# Swapping side chains on a minibinder for a Paraglomus protein

The binder covers a largely helical surface of its target, 9562_t:CDS:1 from Paraglomus, where nonpolar side chains lie among charged ones and run into an adjoining loop. It is a helical minibinder of 85 residues.

Target sequence: MEKWSSREDKALVKLYSVCGFQWITISHMLGTKSAYQCAQRWRNALQPGINTNSFTLFEREAVKELYCIHGARWSRISSCLPGRTPEMVKAVWEQMQAEERIRVQMSIQKLLN

Starting binder: SSSSSASNAIKKSSYMRELLRIYRKFVKKLRKVEDDGGDEEIRAELEEKDEILIAIIREFFRAGAKGDAESAKEALELAKSVANN

Co-folded model of the target and the binder:
Amino acid sequence: MEKWSSREDKALVKLYSVCGFQWITISHMLGTKSAYQCAQRWRNALQPGINTNSFTLFEREAVKELYCIHGARWSRISSCLPGRTPEMVKAVWEQMQAEERIRVQMSIQKLLN
Amino acid sequence: SSSSSASNAIKKSSYMRELLRIYRKFVKKLRKVEDDGGDEEIRAELEEKDEILIAIIREFFRAGAKGDAESAKEALELAKSVANN
């Protein structure tokens, strides 16, 4: 049931090129897999390579919002961010928390001086 | 074009905030259904939509990385449709 033939993979790619990520529509046109199965195959088979660049400000804002949604579920957060592993997401979160702690500490120090 | 890069960054940030607001509201609904111990078919449907929404969000970030604000906006509109239907 979850096996994907070469023909199905090629059809999924073609349907994506036409429909984008309309997985419900793609599923109906493909006829052999659910919307969930189509989305999962796309993500797992076309998983982008690891992005070793520093997180952009856009990505850092996203990590903050996704943490509000999921908490410390790093795998869940990383699933939303192409090229970023759960370990990378955890590391950037911890870095951002450390930066905020320093910022608060410096603000307190200015107030005492 | 080059003169519009700041405008595209503003649009991308606005689209991201709206997309994640929609997703946050959806996840709250899913968790309420899980906590209430309700209809298993409804819970399974919402869990399937959750995976679809994650895939849409992932594609949103791919579009953003390419500077493709139009595809990012399309992802936002699709997420609205999936989350509300």
């Amino acid at each position: 049931m979850e096996k994907w033939s070469s023909r199905e993979d090629k059809a999924l790619v073609k349907l994506y090129s036409v429909c984008g990520f309309q997985w419900i529509t793609i599923s109906h046109m493909l006829g052999t897999k659910s919307a969930y199965q189509c989305a999962q195959r796309w993500r797992n088979a076309l998983q982008p390579g690891i992005n070793t660049n520093s997180f952009t400000l856009f990505e850092r804002e996203a990590v903050k919002e996704l943490y509000c949604i999921h908490g410390a579920r790093w795998s869940r957060i990383s699933s939303c961010l192409p090229g970023r592993t759960p370990e990378m997401v955890k590391a950037v979160w911890e870095q951002m928390q450390a930066e905020e702690r320093i910022r608060v500490q410096m603000s307190i120090q200015k107030l005492l001086n | 074009s080059s003169s519009s890069s700041a405008s595209n960054a503003i649009k991308k940030s606005s689209y991201m905030r709206e997309l994640l607001r929609i997703y946050r509201k959806f996840v709250k609904k899913l968790r309420k259904v899980e906590d209430d111990g309700g209809d298993e078919e409804i819970r399974a449907e919402l869990e399937e939509k959750d995976e679809i929404l994650i895939a849409i969000i992932r594609e949103f970030f791919r579009a953003g990385a390419k500077g493709d604000a139009e595809s990012a906006k399309e992802a936002l509109e699709l997420a609205k449709s999936v989350a509300n239907n």

Every structure and binding verdict here comes from computation, not from experiment. Each step makes swaps in the best binder so far, called the reference. A variant predicted to bind better becomes the new reference; otherwise its swaps are dropped.

## Step 1: L20M, I54L and I57N

In binder helix 1, Leu20 rests on target Ala62, Glu65 and Leu66. In helix 2, Ile54 meets target Arg76, Ser79 and Cys80, and Ile57 also touches Cys80. Is predicted binding stronger or weaker after these swaps?

Much weaker. The variant has no reliable placement on the target. A polar asparagine may suit this nonpolar contact poorly, but the three effects cannot be separated.

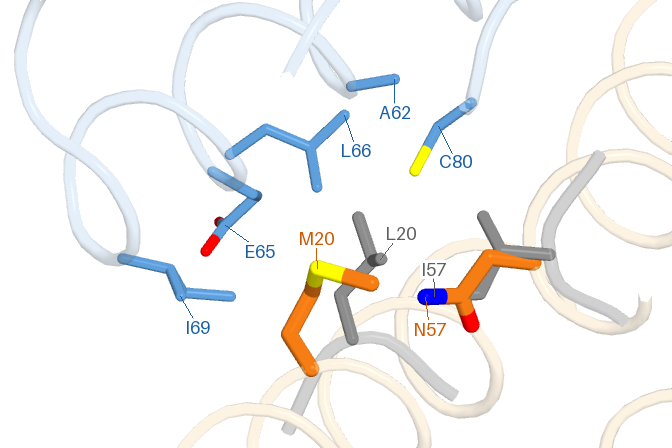
L20M and I57N near target Ala62, Leu66 and Cys80, with old side chains gray, new ones orange and target residues blue. Dashes in these pictures mark polar contacts in a single prediction; a bond that most other predictions lack is treated as absent in the text.

## Step 2: F61Y

Binder Phe61, in helix 2, sits among target Phe58, Ala62, Leu81 and Pro82. Is F61Y a predicted gain, a loss or neutral for binding?

A large loss, with no dependable bound arrangement. Tyrosine adds only a hydroxyl, which may be hard to accommodate among the present neighbours.

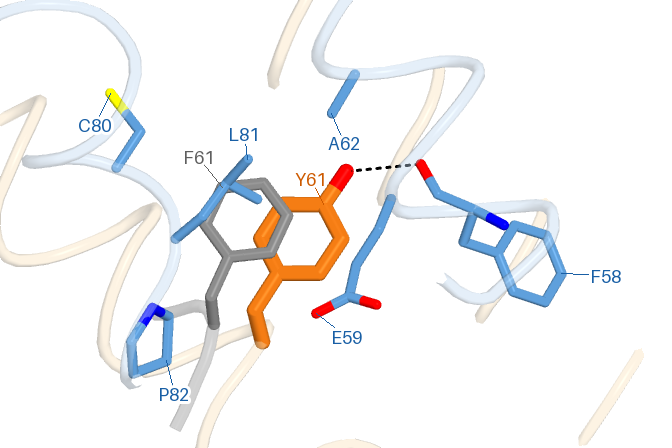
F61Y beside target Phe58, Ala62, Leu81 and Pro82.

## Step 3: D50K

Binder Asp50, in helix 2, forms a salt bridge with target Arg76. Should we expect better or worse binding after D50K?

Worse, apparently. Lys50 puts a positive charge beside the arginine, and the binder shifts, trading several contacts elsewhere. Repulsion in place of attraction is the likely cause.

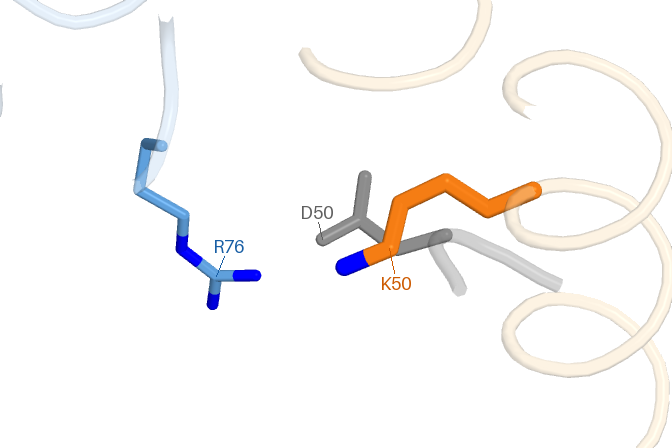
D50K next to target Arg76.

## Step 4: K12R, M16K and L78R

Binder Lys12 and Met16, in helix 1, lie against target Phe58, with Met16 also reaching target Glu61 and Ala62. Leu78, in binder helix 3, touches target Phe21 and Gln22. Does the variant gain or lose predicted affinity?

It loses a great deal, and no clear complex emerges. Putting charges at two nonpolar contacts is a plausible cause, though no swap is tested alone.

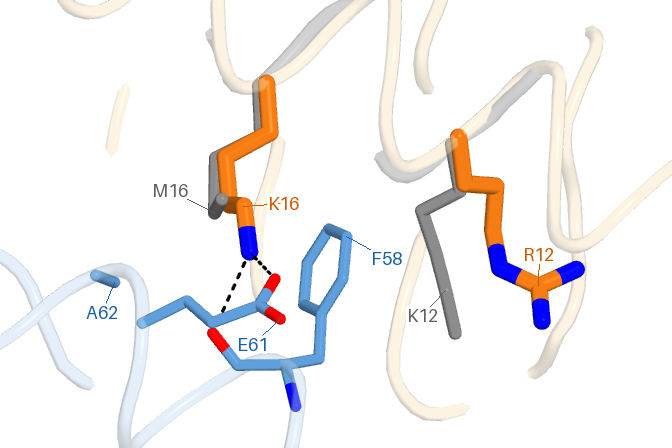
M16K and K12R by target Phe58, Glu61 and Ala62.

## Step 5: R62Y

Binder Arg62, in helix 2, leans on target Pro48 and Pro82. Which is predicted to bind more strongly, R62Y or the reference?

The reference. Tyr62 keeps Pro82 but exchanges Pro48 for target Tyr16. A rigid, bulky ring may fit this spot poorly.

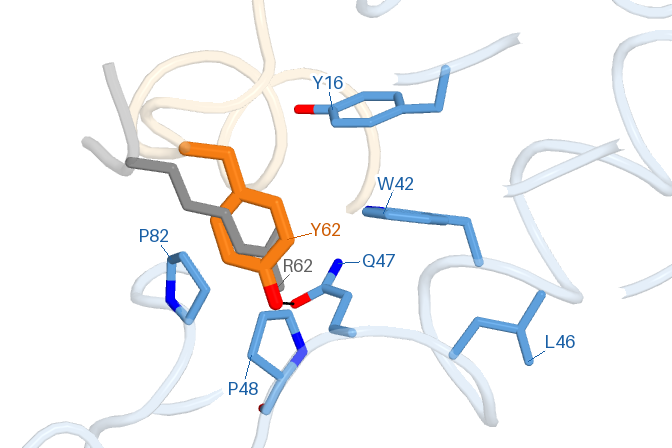
R62Y among target Tyr16, Pro48 and Pro82.

## Step 6: I57V

Binder Ile57, in helix 2, presses on target Cys80. Does valine make computed binding stronger or weaker?

Far weaker. Val57 still reaches Cys80, but the binder moves: its Tyr23 loses a hydrogen bond to target His70, and its Arg62 leaves target Pro82. Isoleucine's one extra carbon seems to help seat the whole binder.

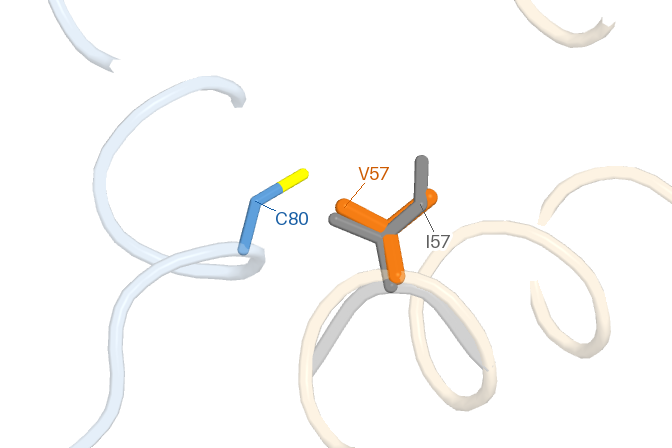
I57V opposite target Cys80.

## Step 7: M16A, R58N and F61Y

Binder Met16 touches target Phe58, Glu61 and Ala62. Binder Arg58, in helix 2, contacts target Arg43, Cys80 and Pro82 and hydrogen-bonds to the Ser79 backbone. Binder Phe61 meets target Phe58, Ala62, Leu81 and Pro82. Is the predicted effect on binding a gain, a loss or neutral?

A gain, and all three swaps enter the reference. Ala16 has no steady contact, Asn58 keeps the backbone bond along with Cys80 and Pro82, and Tyr61 keeps the old ring's partners. Since F61Y alone fares badly, its effect depends on context. Smaller side chains at binder positions 16 or 58 may leave room for the hydroxyl.

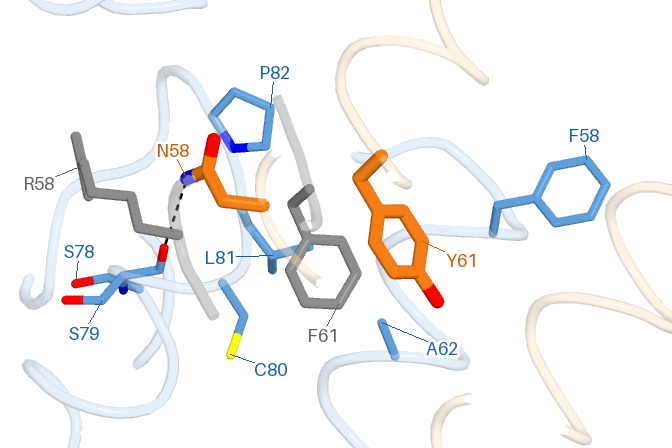
R58N and F61Y with target Phe58, Ser79, Cys80 and Pro82.

## Step 8: N58I

Binder Asn58 hydrogen-bonds to the backbone of target Ser79 and touches Cys80 and Pro82. Is binding expected to be better or worse after N58I?

Much worse, with no settled position on the target. Isoleucine's side chain cannot make that hydrogen bond, and its branching may crowd the site.

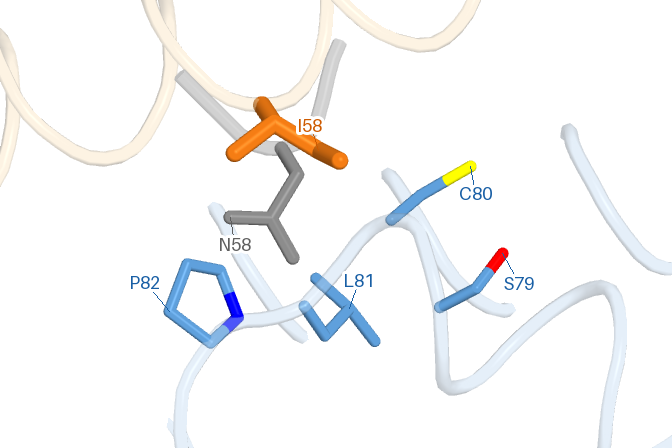
N58I near target Ser79, Cys80 and Pro82.

## Step 9: R62W

Binder Arg62 now only grazes target Pro48 and Pro82. Does R62W gain or lose modelled affinity?

It loses affinity, even though Trp62 settles against Pro82. As with tyrosine, aromatic bulk here seems to cost more than its packing returns.

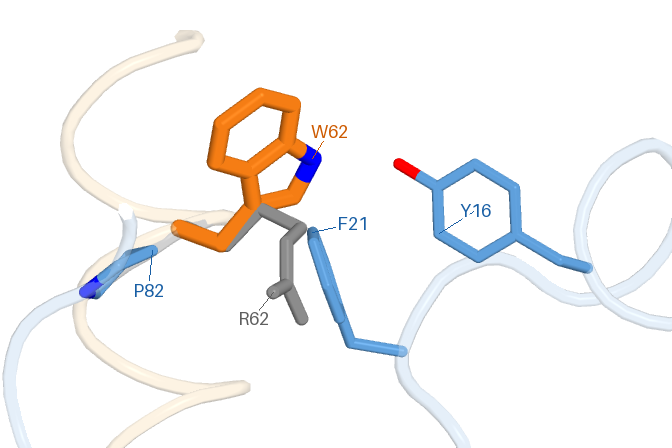
R62W near target Tyr16, Phe21 and Pro82, with the old binder laid onto the new pose.

## Step 10: S13K, E59Q and Y61F

Binder Ser13, in helix 1, touches target Phe58. In binder helix 2, Glu59 has no lasting contact, while Tyr61 meets target Phe58, Ala62, Leu81 and Pro82. Which ranks higher for predicted binding, variant or reference?

The reference, by a wide margin. Lys13 only skims Phe58, Gln59 remains unengaged, and Phe61 keeps the same partners. These small contact changes do not explain so large a drop.

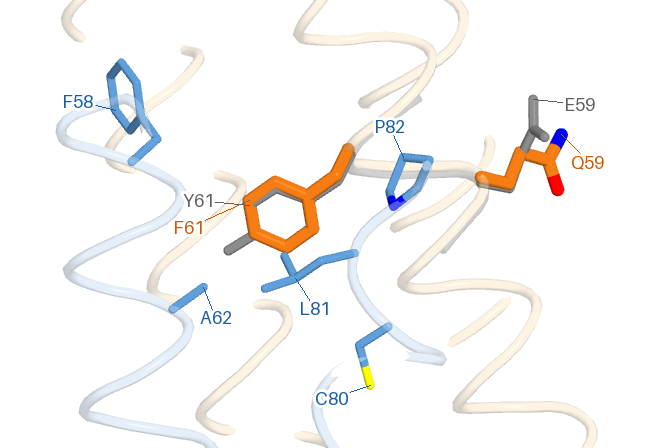
Y61F and E59Q with target Phe58, Ala62, Leu81 and Pro82.

## Step 11: A9S, I57V and Y61Q

Binder Ala9, in helix 1, brushes target Phe58. Binder Ile57 rests on target Cys80, and binder Tyr61 spans the target patch from Phe58 to Pro82. Is predicted binding stronger or weaker with these swaps?

Much weaker, without a trustworthy complex. I57V is already costly alone in step 6, and losing the aromatic ring probably adds to the damage.

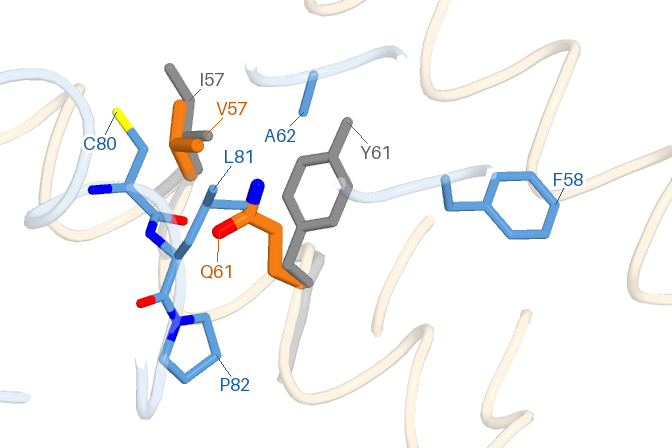
Y61Q and I57V near target Phe58, Cys80 and Pro82, with the variant laid onto the earlier design's pose.

## Step 12: R31K, I54F and A55G

Binder Arg31, in helix 1, lightly touches target Ile69 and His70. Binder Ile54 lies on target Arg76, Ser79 and Cys80, and its neighbour Ala55 grazes target Phe21. Is this a gain, a loss or neutral for computed binding?

A large loss, leaving the binder's placement uncertain. Phenylalanine may be too large for its slot, and glycine may loosen helix 2, but neither is isolated.

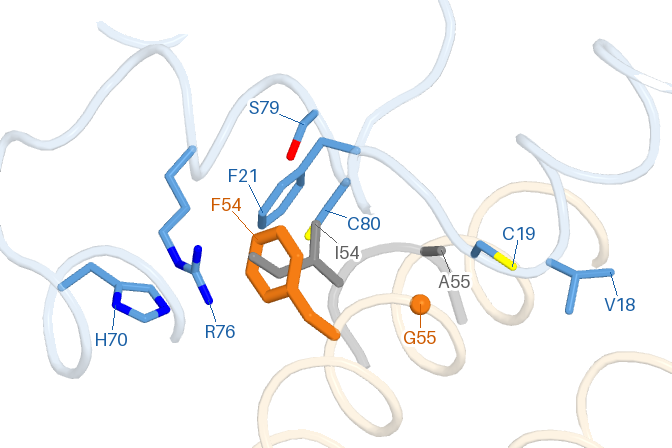
I54F and A55G with target Phe21, Arg76, Ser79 and Cys80.

## Step 13: R24N, R31M and E48T

Binder Arg24, in helix 1, forms a salt bridge with target Glu65 and rests on Ile69. Binder Arg31 skims target Ile69 and His70, while Glu48 in binder helix 2 has no steady partner. Is predicted binding better or worse after the swaps?

Worse. Asn24 keeps Ile69 but lacks the salt bridge, and neither Met31 nor Thr48 holds a contact. The missing charge pair is a likely contributor.

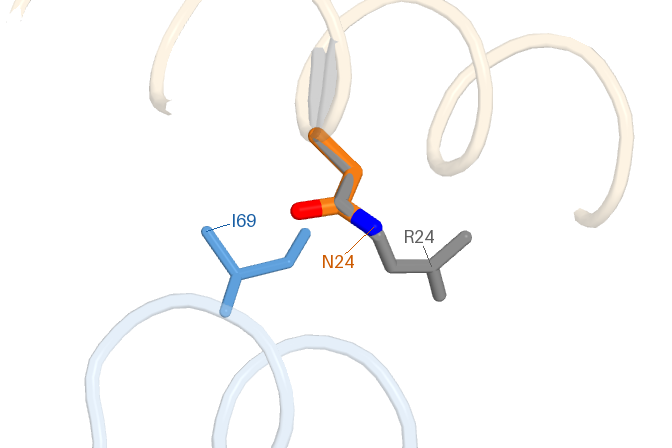
R24N beside target Ile69, with the old binder laid onto the new pose.

## Step 14: Y23L

Binder Tyr23, in helix 1, nestles against target Leu66, Ile69 and His70 and hydrogen-bonds to that histidine. Does Y23L gain or lose predicted affinity?

It loses heavily, and no convincing complex forms. Leucine is nonpolar but offers neither the broad ring nor the hydroxyl, so one or both probably matter.

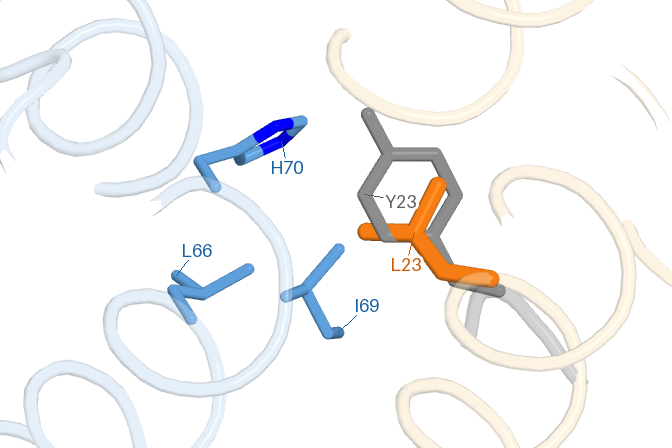
Y23L by target Leu66, Ile69 and His70, with the variant laid onto the earlier design's pose.

## Step 15: Y23L, I57R and N58M

Binder Tyr23 hydrogen-bonds to target His70, binder Ile57 covers target Cys80, and binder Asn58 bonds to the target's Ser79 backbone. Which is expected to bind more strongly, variant or reference?

The reference, by far; the variant cannot be placed reliably. Y23L alone suffices for a large drop, so the other two swaps are hard to judge.

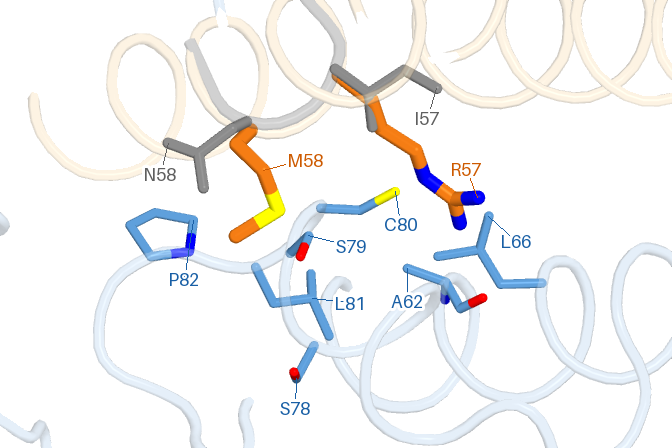
N58M and I57R near target Leu66, Ser79 and Cys80, with the variant laid onto the earlier design's pose.

## Step 16: G64A

Binder Gly64, in helix 2, makes no consistent target contact. Is modelled binding stronger or weaker with alanine?

Stronger, and G64A joins the reference. The new methyl group rests on target Phe58. It probably extends the nonpolar contact, and alanine may also steady the helix.

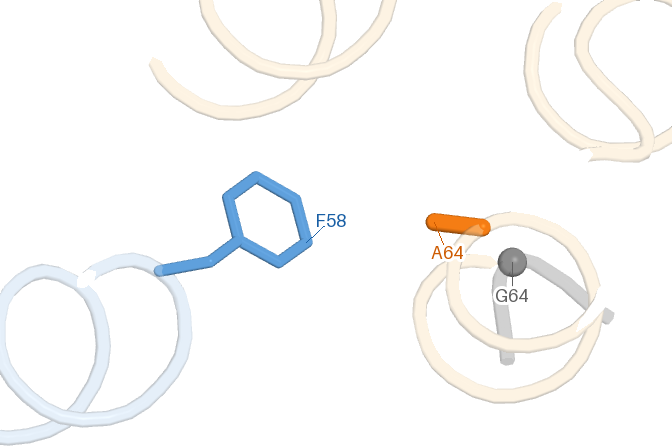
G64A next to target Phe58.

## Step 17: Y23F, R31N and I54W

Binder Tyr23 touches target Leu66 and Ile69 and hydrogen-bonds to His70. Binder Arg31 now bonds to the backbone of target Ile69, close to the like-charged target Arg73. Binder Ile54 meets target Ser79 and Cys80. Is the binding prediction a gain, a loss or neutral?

A large loss, with no well-defined complex. The missing hydroxyl or the oversized tryptophan could be responsible, and R31N may contribute too.

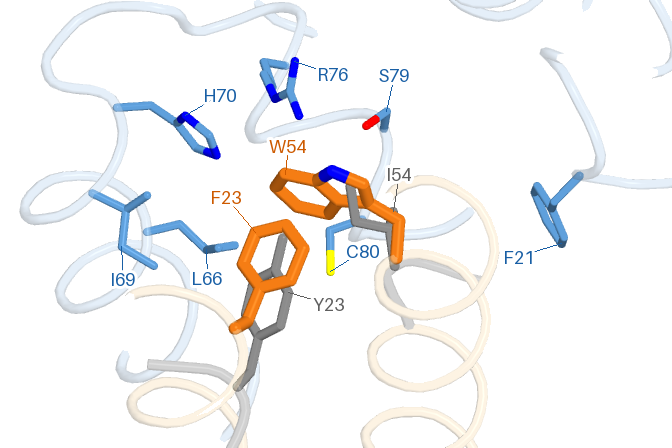
I54W and Y23F among target Ile69, His70, Ser79 and Cys80.

## Step 18: N58K

Binder Asn58 still hydrogen-bonds to the backbone of target Ser79 while touching Cys80 and Pro82. Should we expect better or worse binding after N58K?

Worse. Lys58 keeps both packing partners but lacks the hydrogen bond. Together with N58I, this suggests that the bond is what makes asparagine useful here.

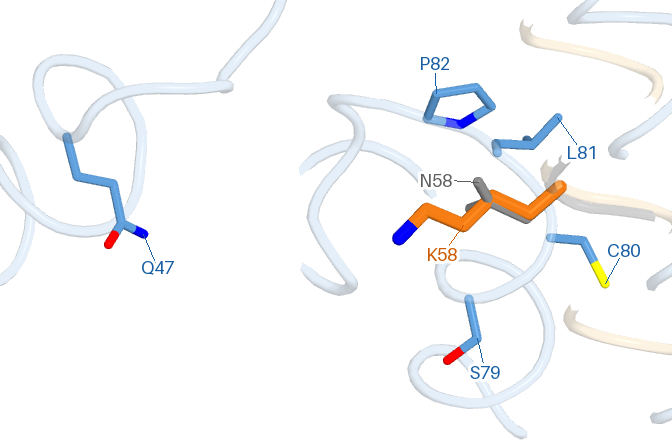
N58K near target Ser79, Cys80 and Pro82.

## Step 19: R62S

Binder Arg62 lies against target Pro82. Does R62S gain or lose predicted affinity?

Neither; it is about unchanged, and the reference stays. Ser62 hardly reaches Pro82, suggesting that this contact contributes little.

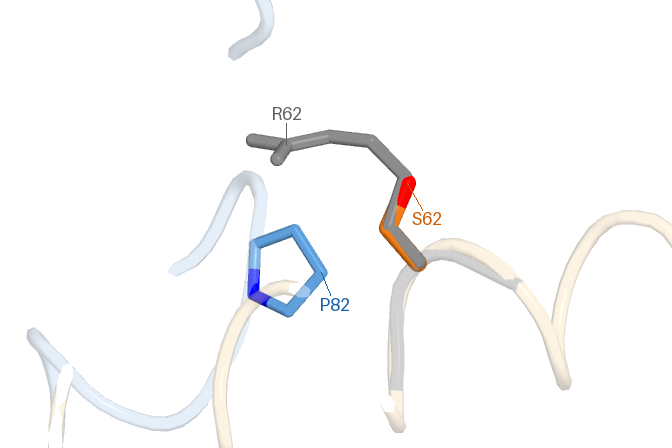
R62S beside target Pro82.

## The resulting design: M16A, R58N, F61Y and G64A

The best design overall carries the swaps from steps 7 and 16. It is predicted to bind far better than the start, through a confidently modelled interface.

Final binder: SSSSSASNAIKKSSYARELLRIYRKFVKKLRKVEDDGGDEEIRAELEEKDEILIAIINEFYRAAAKGDAESAKEALELAKSVANN

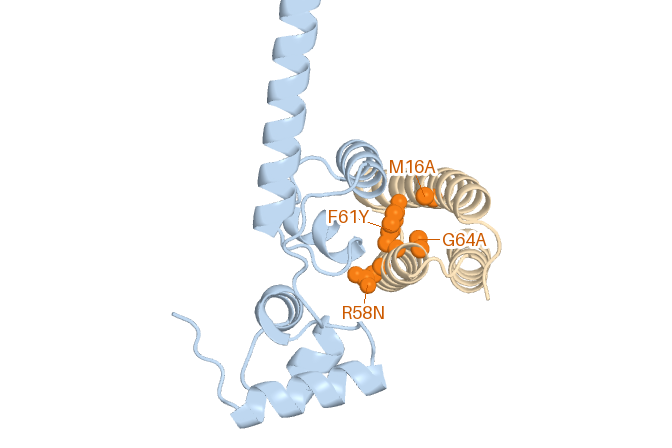
The whole final complex, with the target pale blue, the binder pale orange and side chains that differ from the start as orange spheres.

## What this target wants from a binder

The predictions favor closely fitted packing from binder helices 1 and 2. Around target Phe58, they prefer an aromatic ring at binder position 61 and alanine at 64. Tyr61 is favored in company with Ala16 and Asn58, but not as a lone swap. Over target Cys80, isoleucine is the best-supported choice at binder positions 54 and 57. Even valine is costly at 57, while the evidence for 54 comes only from combined swaps.

Polar contacts frame this packing. The predictions favor binder Tyr23 against target His70, binder Asn58 bonded to the target's Ser79 backbone, and binder Asp50 paired with target Arg76. Less directly, they support binder Arg24 opposite target Glu65 and binder Leu20 on target Ala62 and Leu66.

The computed outcomes argue against positive charge at binder position 50, side chains at 58 that give up the backbone bond, and large aromatic rings at 62, where arginine and serine do about equally well.